The target is alpha-D-glucose 1-phosphate phosphatase YihX, from Halomonadaceae.

Target sequence: MVQQEILLFDVGGVLADWDGITPLVNLTQGRLSREEARRFWLEFTPLAPFETGKASATGFLEAAVEALSLDMTPEAFGQHFAGWVSGLYPGTLEMLERIDPRFYRAILSNNNPLHWVVIQRTGLEAYFDALFLSHEIGYRKPDPRAWQHVLKALSCNAGQITFLDDNPECVDAARALGMHAHLVKGREALEACLEKEGYLLS

Starting minibinder: MAEEMIRMTLEEFRAKFDAVKKEYPDLDDDQAAEQLKNILFKASRVFHSNDPEERARKREAAKRFRKLRSIVLS

Computed backbone of the complex, before any changes:
Amino acid sequence: MVQQEILLFDVGGVLADWDGITPLVNLTQGRLSREEARRFWLEFTPLAPFETGKASATGFLEAAVEALSLDMTPEAFGQHFAGWVSGLYPGTLEMLERIDPRFYRAILSNNNPLHWVVIQRTGLEAYFDALFLSHEIGYRKPDPRAWQHVLKALSCNAGQITFLDDNPECVDAARALGMHAHLVKGREALEACLEKEGYLLS
Amino acid sequence: MAEEMIRMTLEEFRAKFDAVKKEYPDLDDDQAAEQLKNILFKASRVFHSNDPEERARKREAAKRFRKLRSIVLS
């Protein structure tokens, strides 16, 4: 007997094109290298509370401006930061239209209020049956509680989920919980995966 | 379970309402206000239905108004 199958999508690097490294390098006018920008985000302790809804956008932006020694207001930095999401990959909505309607479609995304509003403007929400955003649910990937929240909210078992993410650590974490998971980066890889696995209408 | 209400000025609300009516002139005032409210407030994030046709109908209804997010949240 086939159970309800659930497709659980990441957003960044899967559906939407964004980058927090090169824009930061440019914003610091090359004072930070790409390696130093990557390390900044890994070590910037205010990021996790912001991404899990435990800290305000204002507090996060103030801390970032100070830590990076930026010569701008937190508001101005916030405008830059929001712009680091450039939109959906071309063809994404058209591809989502081709998903067989029998599959339940959900998002599980590490996100924040400043980036999520940019994604909302694209209309992406209308293509999904559920949205699980880290700043709303209080857990971010790869914390297993993020996926456990999804299982509880949908009253489902891990084996009913196919998870699609561009982060190998997140794919590994989902598999460890008993989910099906695929590593995909960008719209073309996602579409090829969905086609191979039989999720798209012919 | 109470929805969180987004605070905005009367002028901001009126401008967004007028933009909704302009983009969708076939909506009456109650319908336009409902669509504006659905975007501005956190509605339920999970649609509980095991019926694929019911889910598809809900998505089609939502897609009809997908441009409103660009208009309202700009």

All structures and binding outcomes described here were predicted by computer, not measured.

## Candidate 1: the end of helix 4

S70T and L73M gave a poorer predicted binder than the starting design, which remained the parent sequence (the best design so far). The binder's Leu73 had rested against target Val117 and Gln120, with a backbone hydrogen bond to Arg121, which binder Ser70 only grazed. Neither replacement kept a steady contact, probably loosening this end of the helix.

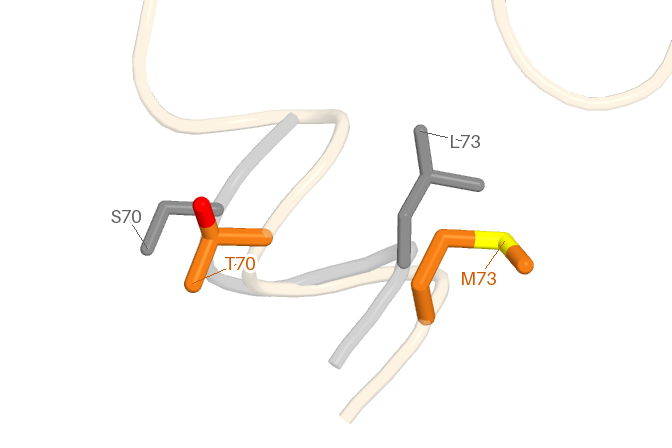
L73M and S70T, with the old binder overlaid on the new pose, old side chains gray and new ones orange; target residues, blue in close-ups, are too distant to appear. Dashes in these pictures mark polar contacts in a single prediction; the text counts only contacts that most of the models share.

## Candidate 2: charges along helix 4

R59E, E60Q and K63M made a far poorer predicted binder, with no reliable pose. Binder Arg59 and Lys63 had formed salt bridges with target Asp129 and Glu97, respectively. Losing both positive charges probably outweighed any relief from removing binder Glu60, which sat near the similarly charged Glu97.

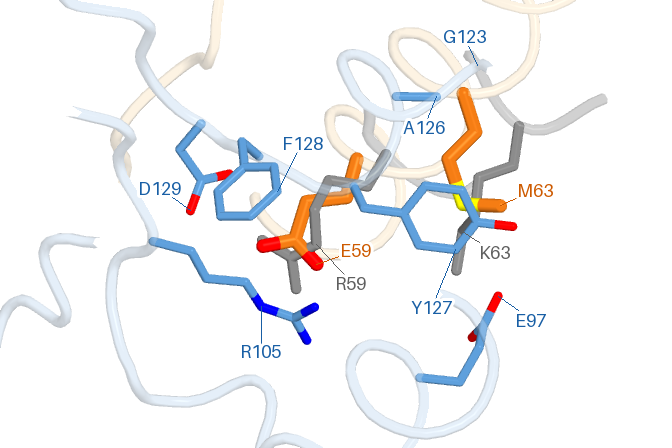
R59E and K63M overlaid on the earlier pose, near target Glu97, Arg105 and Asp129.

## Candidate 3: three polar swaps

Next came R55D, E60S and R69N, a poorer predicted binder. Binder Arg55 had paired with target Asp129 and hydrogen-bonded to the Arg102 backbone, while binder Arg69 paired with target Glu125. The pose changed, and none of the new helix 4 residues held a contact. An aspartate at 55 was plausibly unwelcome beside Asp129.

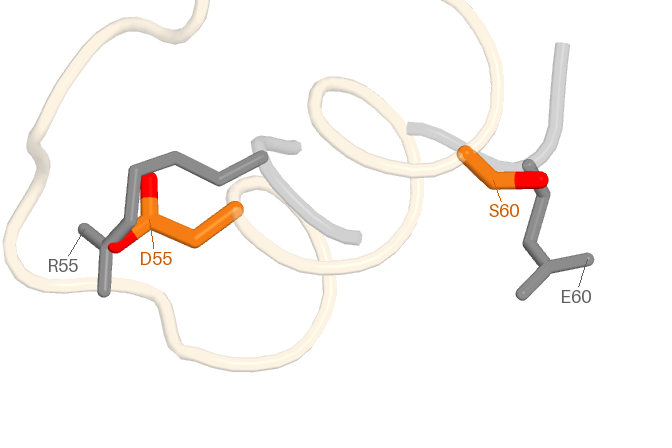
R55D and E60S, with the old binder overlaid on the new pose and no target residue near enough to draw.

## Candidate 4: rings in the loop

With K42Y and R45H, the design became a much poorer predicted binder. In the loop before helix 4, binder position 42 lost touch with target Glu136. Binder His45 kept the backbone hydrogen bond to target Leu131, but traded arginine's salt bridges to Glu125 and Glu136 for a hydrogen bond to Glu136. Helix 4 also shed contacts, leaving several possible causes.

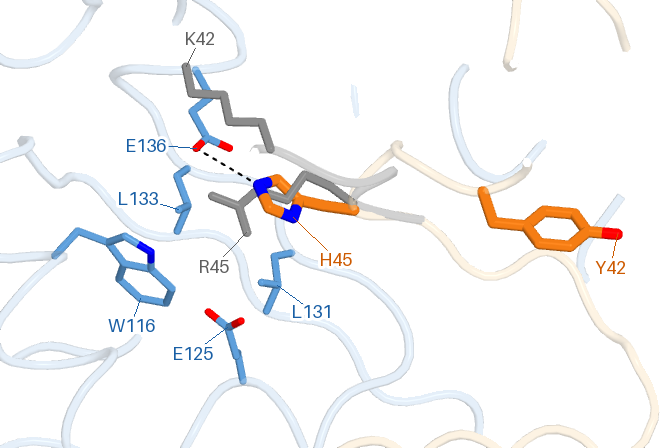
R45H and K42Y beside target Glu125, Leu131 and Glu136.

## Candidate 5: two arginines

R45I plus R55K yielded a far poorer predicted binder that could not be placed confidently. Isoleucine removed the loop charge facing target Glu125 and Glu136. Lysine stayed positive, but may have been unable to span target Asp129 and the Arg102 backbone as arginine's broader tip had.

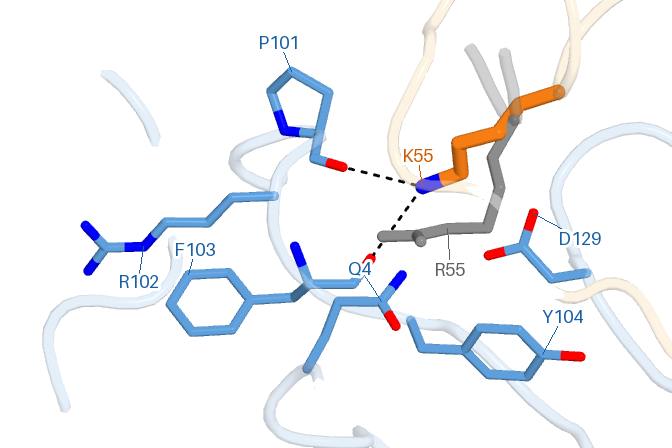
R55K with target Arg102, Tyr104 and Asp129.

## Candidate 6: loop and helix

F47M and K63V produced a much poorer predicted binder. Binder Met47 preserved the loop's backbone hydrogen bonds to target Tyr104 and Asp129. Binder Val63 still touched target Tyr127 but could not replace lysine's salt bridge to Glu97, a loss that may have contributed to the accompanying shift in pose.

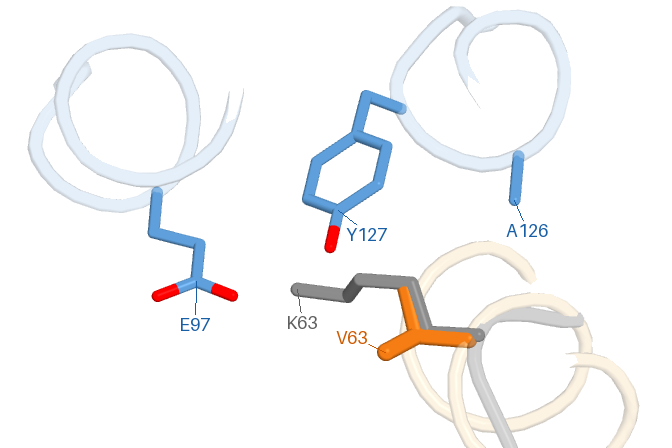
K63V beside target Glu97, Ala126 and Tyr127.

## Candidate 7: two amides

The S49N and R59Q candidate was a far poorer predicted binder, without a dependable pose. The binder's loop residue Ser49 had only brushed target Tyr104, whereas its Arg59 lay against target Arg105, Tyr127 and Phe128 and paired with Asp129. Losing that long, charged side chain seemed the likelier cause.

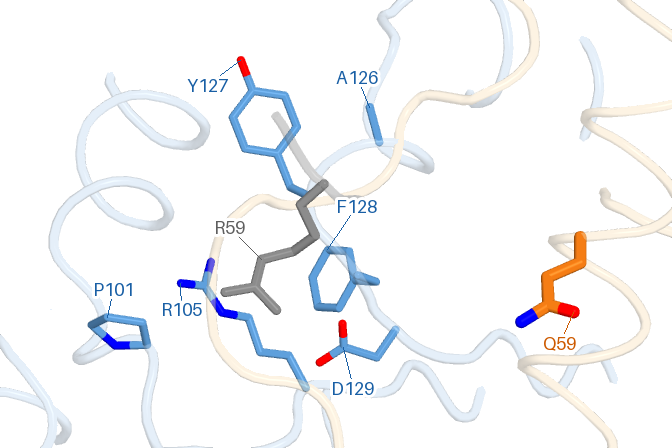
R59Q overlaid on the earlier pose, among target Arg105, Tyr127, Phe128 and Asp129.

## Candidate 8: helix 1 and the loop

A2Y and F47N gave a better predicted binder, which became the parent sequence. Binder Tyr2 made no lasting target contact. Binder Asn47 kept the backbone bonds to target Tyr104 and Asp129 and now nestled against the latter, perhaps suiting this polar spot better than phenylalanine. Target Glu125 also switched salt-bridge partners, from binder Arg69 to Lys37. Neither mutation was tested alone.

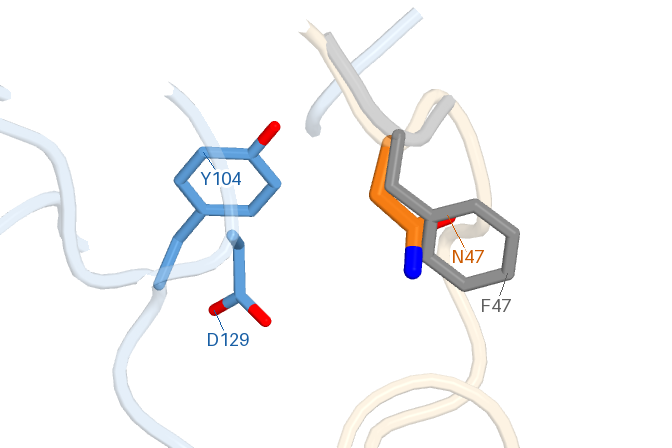
F47N beside target Tyr104 and Asp129.

## Candidate 9: positions 48, 62 and 66

H48N, A62K and R66Y made a far better predicted binder, and all three joined the parent sequence. Binder position 48 still only skimmed target Ala153. On helix 4, Lys62 kept alanine's contact with target Ala126 and added a salt bridge to Glu125. Binder Tyr66 gave up arginine's bond to the target Arg121 backbone, but lay across Gly123, Glu125 and Ala126 and hydrogen-bonded to Glu125.

On binder helix 3, Asp30 gained contact with target Val117, and Glu34 with target Gln120. Fuller coverage of this patch probably helped, though no single mutation could be credited.

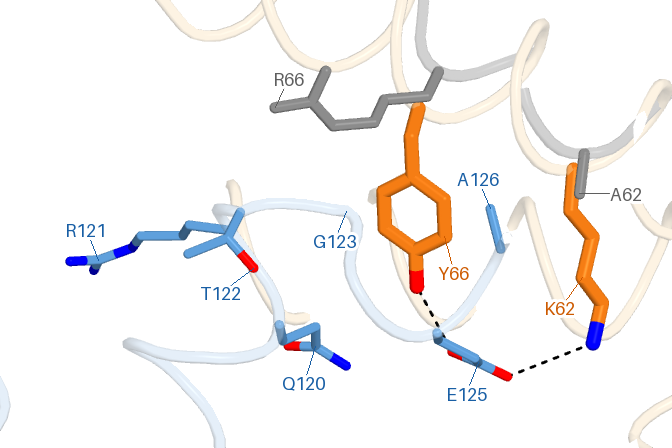
R66Y and A62K with target Arg121, Gly123, Glu125 and Ala126.

## Candidate 10: longer side chains

D30M with K62R resulted in a poorer predicted binder. Binder Arg62 retained the salt bridge to target Glu125 and added hydrogen bonds to the target backbone. Binder Met30, however, could only lean on target Gln120 and Arg121, where aspartate had paired with Arg121's charge. That loss may have outweighed the gains.

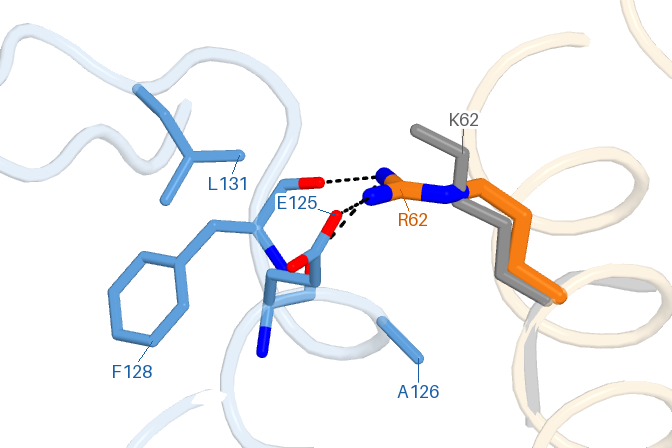
K62R near target Glu125, Ala126 and Phe128.

## Candidate 11: two hydrophobic swaps

Introducing N50F and R59V led to a poorer predicted binder. The binder's Phe50 settled against target Gln4 and Tyr104, but its short Val59 hardly reached target Ala126. The new loop packing apparently did not repay the loss of arginine's packing and its salt bridge to target Asp129.

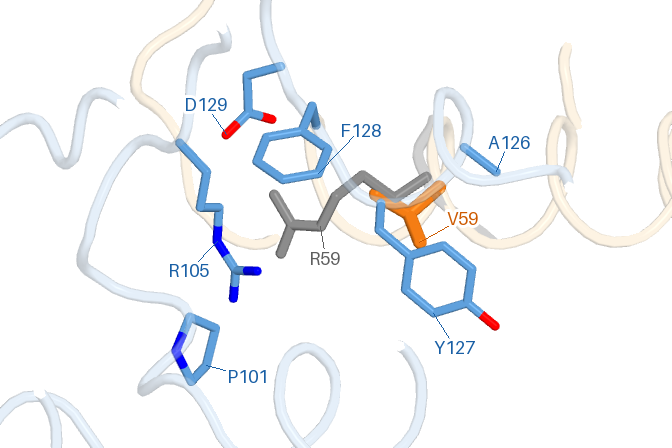
R59V with target Arg105, Ala126, Tyr127 and Asp129.

## Candidate 12: around target Glu125

E34N, R45T and Y66F gave a comparable predicted binder, so the parent sequence stayed. Binder Asn34 still hydrogen-bonded to target Gln120, Thr45 held the target Leu131 backbone, and Phe66 preserved the ring's packing. The salt bridges from binder positions 45 and 62 vanished, as did tyrosine's hydrogen bond. Either these were dispensable here, or removing a negative charge near target Glu125 compensated.

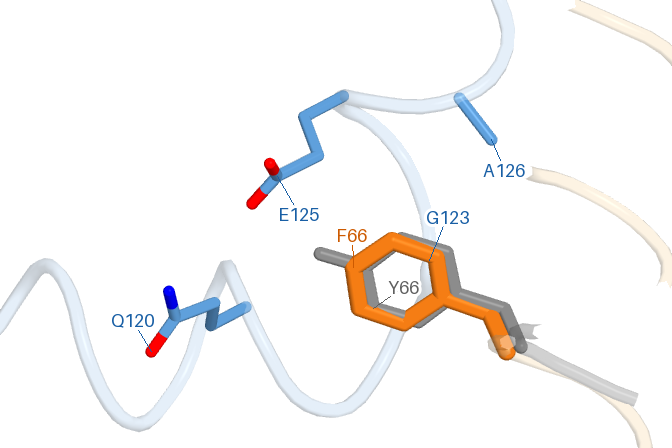
Y66F beside target Gly123, Glu125 and Ala126.

## Candidate 13: helices 3 and 4

Combining K37M, R55E and Y66F made a much poorer predicted binder. Binder Phe66 packed as in candidate 12, pointing suspicion at the charge changes. Binder Met37 could not form lysine's salt bridge with target Glu125, and binder Glu55 turned an attraction to target Asp129 into a likely repulsion.

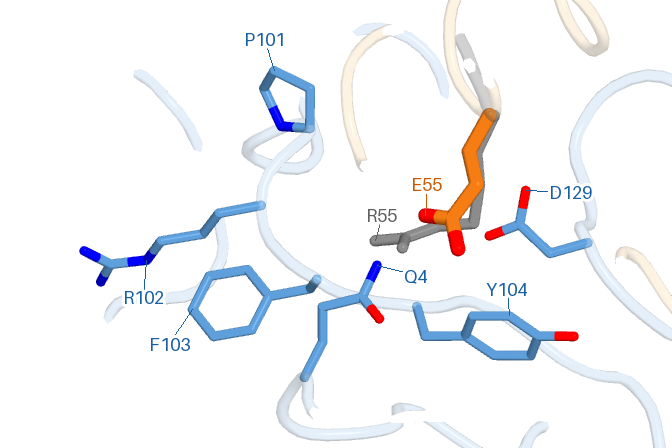
R55E among target Gln4, Arg102, Tyr104 and Asp129.

## Candidate 14: facing target Asp129

R55V and R59E left a far poorer predicted binder with no trustworthy pose. Both binder arginines had paired with target Asp129. Replacing one with a small hydrophobic residue and the other with an acid probably dismantled that anchor.

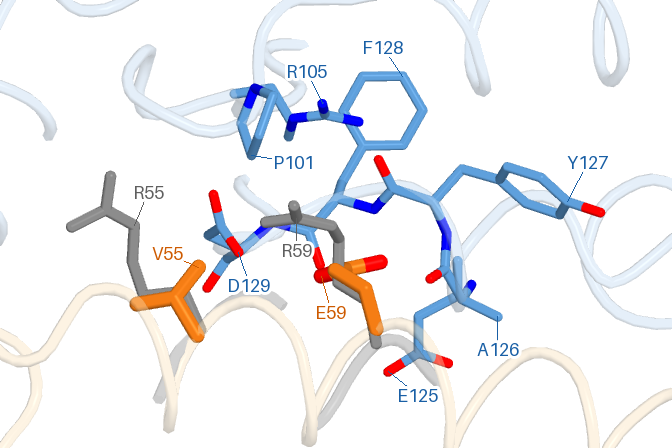
R55V and R59E overlaid on the earlier pose, near target Arg105, Tyr127 and Asp129.

## Candidate 15: helix 3 and the loop

D30N, E34I and R45D together were a much poorer predicted binder. Binder Asn30 and Ile34 scarcely met target Arg121 and Gln120, losing a salt bridge and a hydrogen bond. Binder Asp45 retained the backbone bond to target Leu131 but put a negative charge beside Glu136, plausibly adding repulsion to the losses.

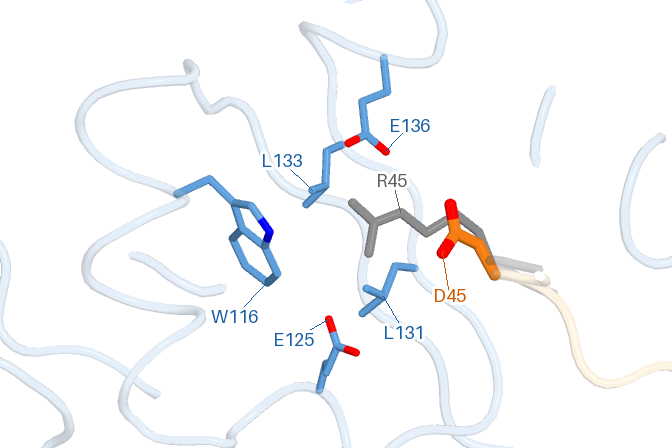
R45D beside target Glu125, Leu131 and Glu136.

## Candidate 16: approaching helix 4

The N47R and P52V pair came out as a poorer predicted binder. Binder Val52 touched target Pro101 as well as Arg102, but the loop let go. Binder Arg47 lost the backbone bonds to target Tyr104 and Asp129, and binder Arg45 lost its hold on target Leu131. That disengagement probably explained the decline.

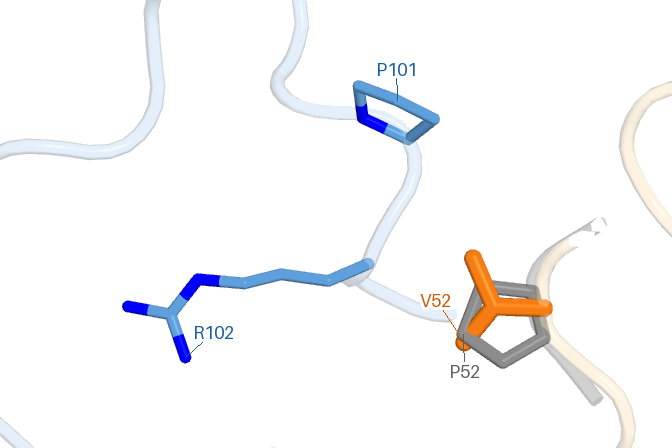
P52V beside target Pro101 and Arg102.

## Candidate 17: positions 45 and 55

With R45Q and R55Y, the result was a far poorer predicted binder. Binder Tyr55 still lay against target Tyr104 and Asp129, but without arginine's salt bridge or hydrogen bonds. The loop also lost its backbone pairing with target Leu131 and Asp129. The remaining packing seemed unable to replace these polar links.

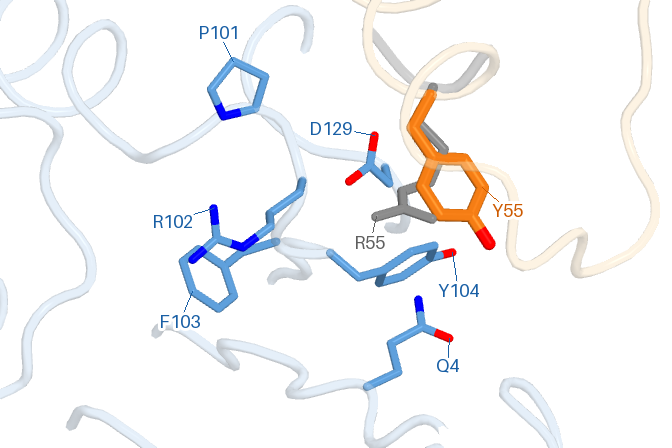
R55Y among target Gln4, Arg102, Tyr104 and Asp129.

## Candidate 18: positions 34 and 66

E34D and Y66F made neither a better nor a poorer predicted binder, and were not kept. Binder Asp34 maintained the hydrogen bond to target Gln120 without crowding Glu125's charge. Binder Phe66 covered the same patch as tyrosine, although target Glu125 lost its bonds to binder positions 66 and 62. As in candidate 12, the ring appeared to matter more than its hydroxyl, though the change at 34 could have masked a cost.

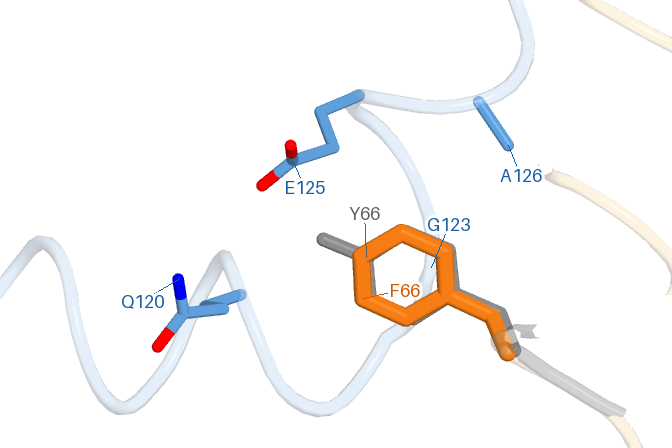
Y66F with target Gln120, Gly123, Glu125 and Ala126.

## What the target wants

Candidate 9 was the best design overall, a far better predicted binder than the start, with a confidently modelled interface. It carried A2Y, F47N, H48N, A62K and R66Y.

Final sequence: MYEEMIRMTLEEFRAKFDAVKKEYPDLDDDQAAEQLKNILFKASRVNNSNDPEERARKREAKKRFYKLRSIVLS

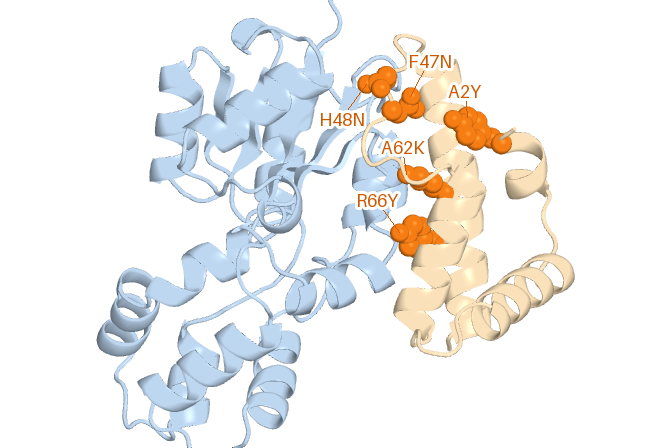
The final complex, with the target pale blue, the binder pale orange and side chains that differ from the start as orange spheres.

The predictions favored a binder built around two target acids, Asp129 and Glu125. Binder arginines at 55 and 59 gripped Asp129, and every candidate that replaced either fared worse, though always with another mutation present. Around Glu125, the favored combination was lysines at binder positions 37 and 62 with an aromatic ring at 66. On the flanks, binder Asp30 paired with target Arg121, binder Lys63 with target Glu97, and a polar residue at 34 hydrogen-bonded to target Gln120.

They also favored a loop whose backbone, at binder positions 45 and 47, paired with the target strand at Leu131 and neighboring Asp129. The best design had Asn47 and Arg45 there, with Val46 against target Ala130 and Phe132, although threonine at 45 was tolerated in one combination. The changes to avoid were acids at 45, 55 or 59, hydrophobic replacements for the flanking salt bridges, and anything that pulled the loop's backbone away from the target.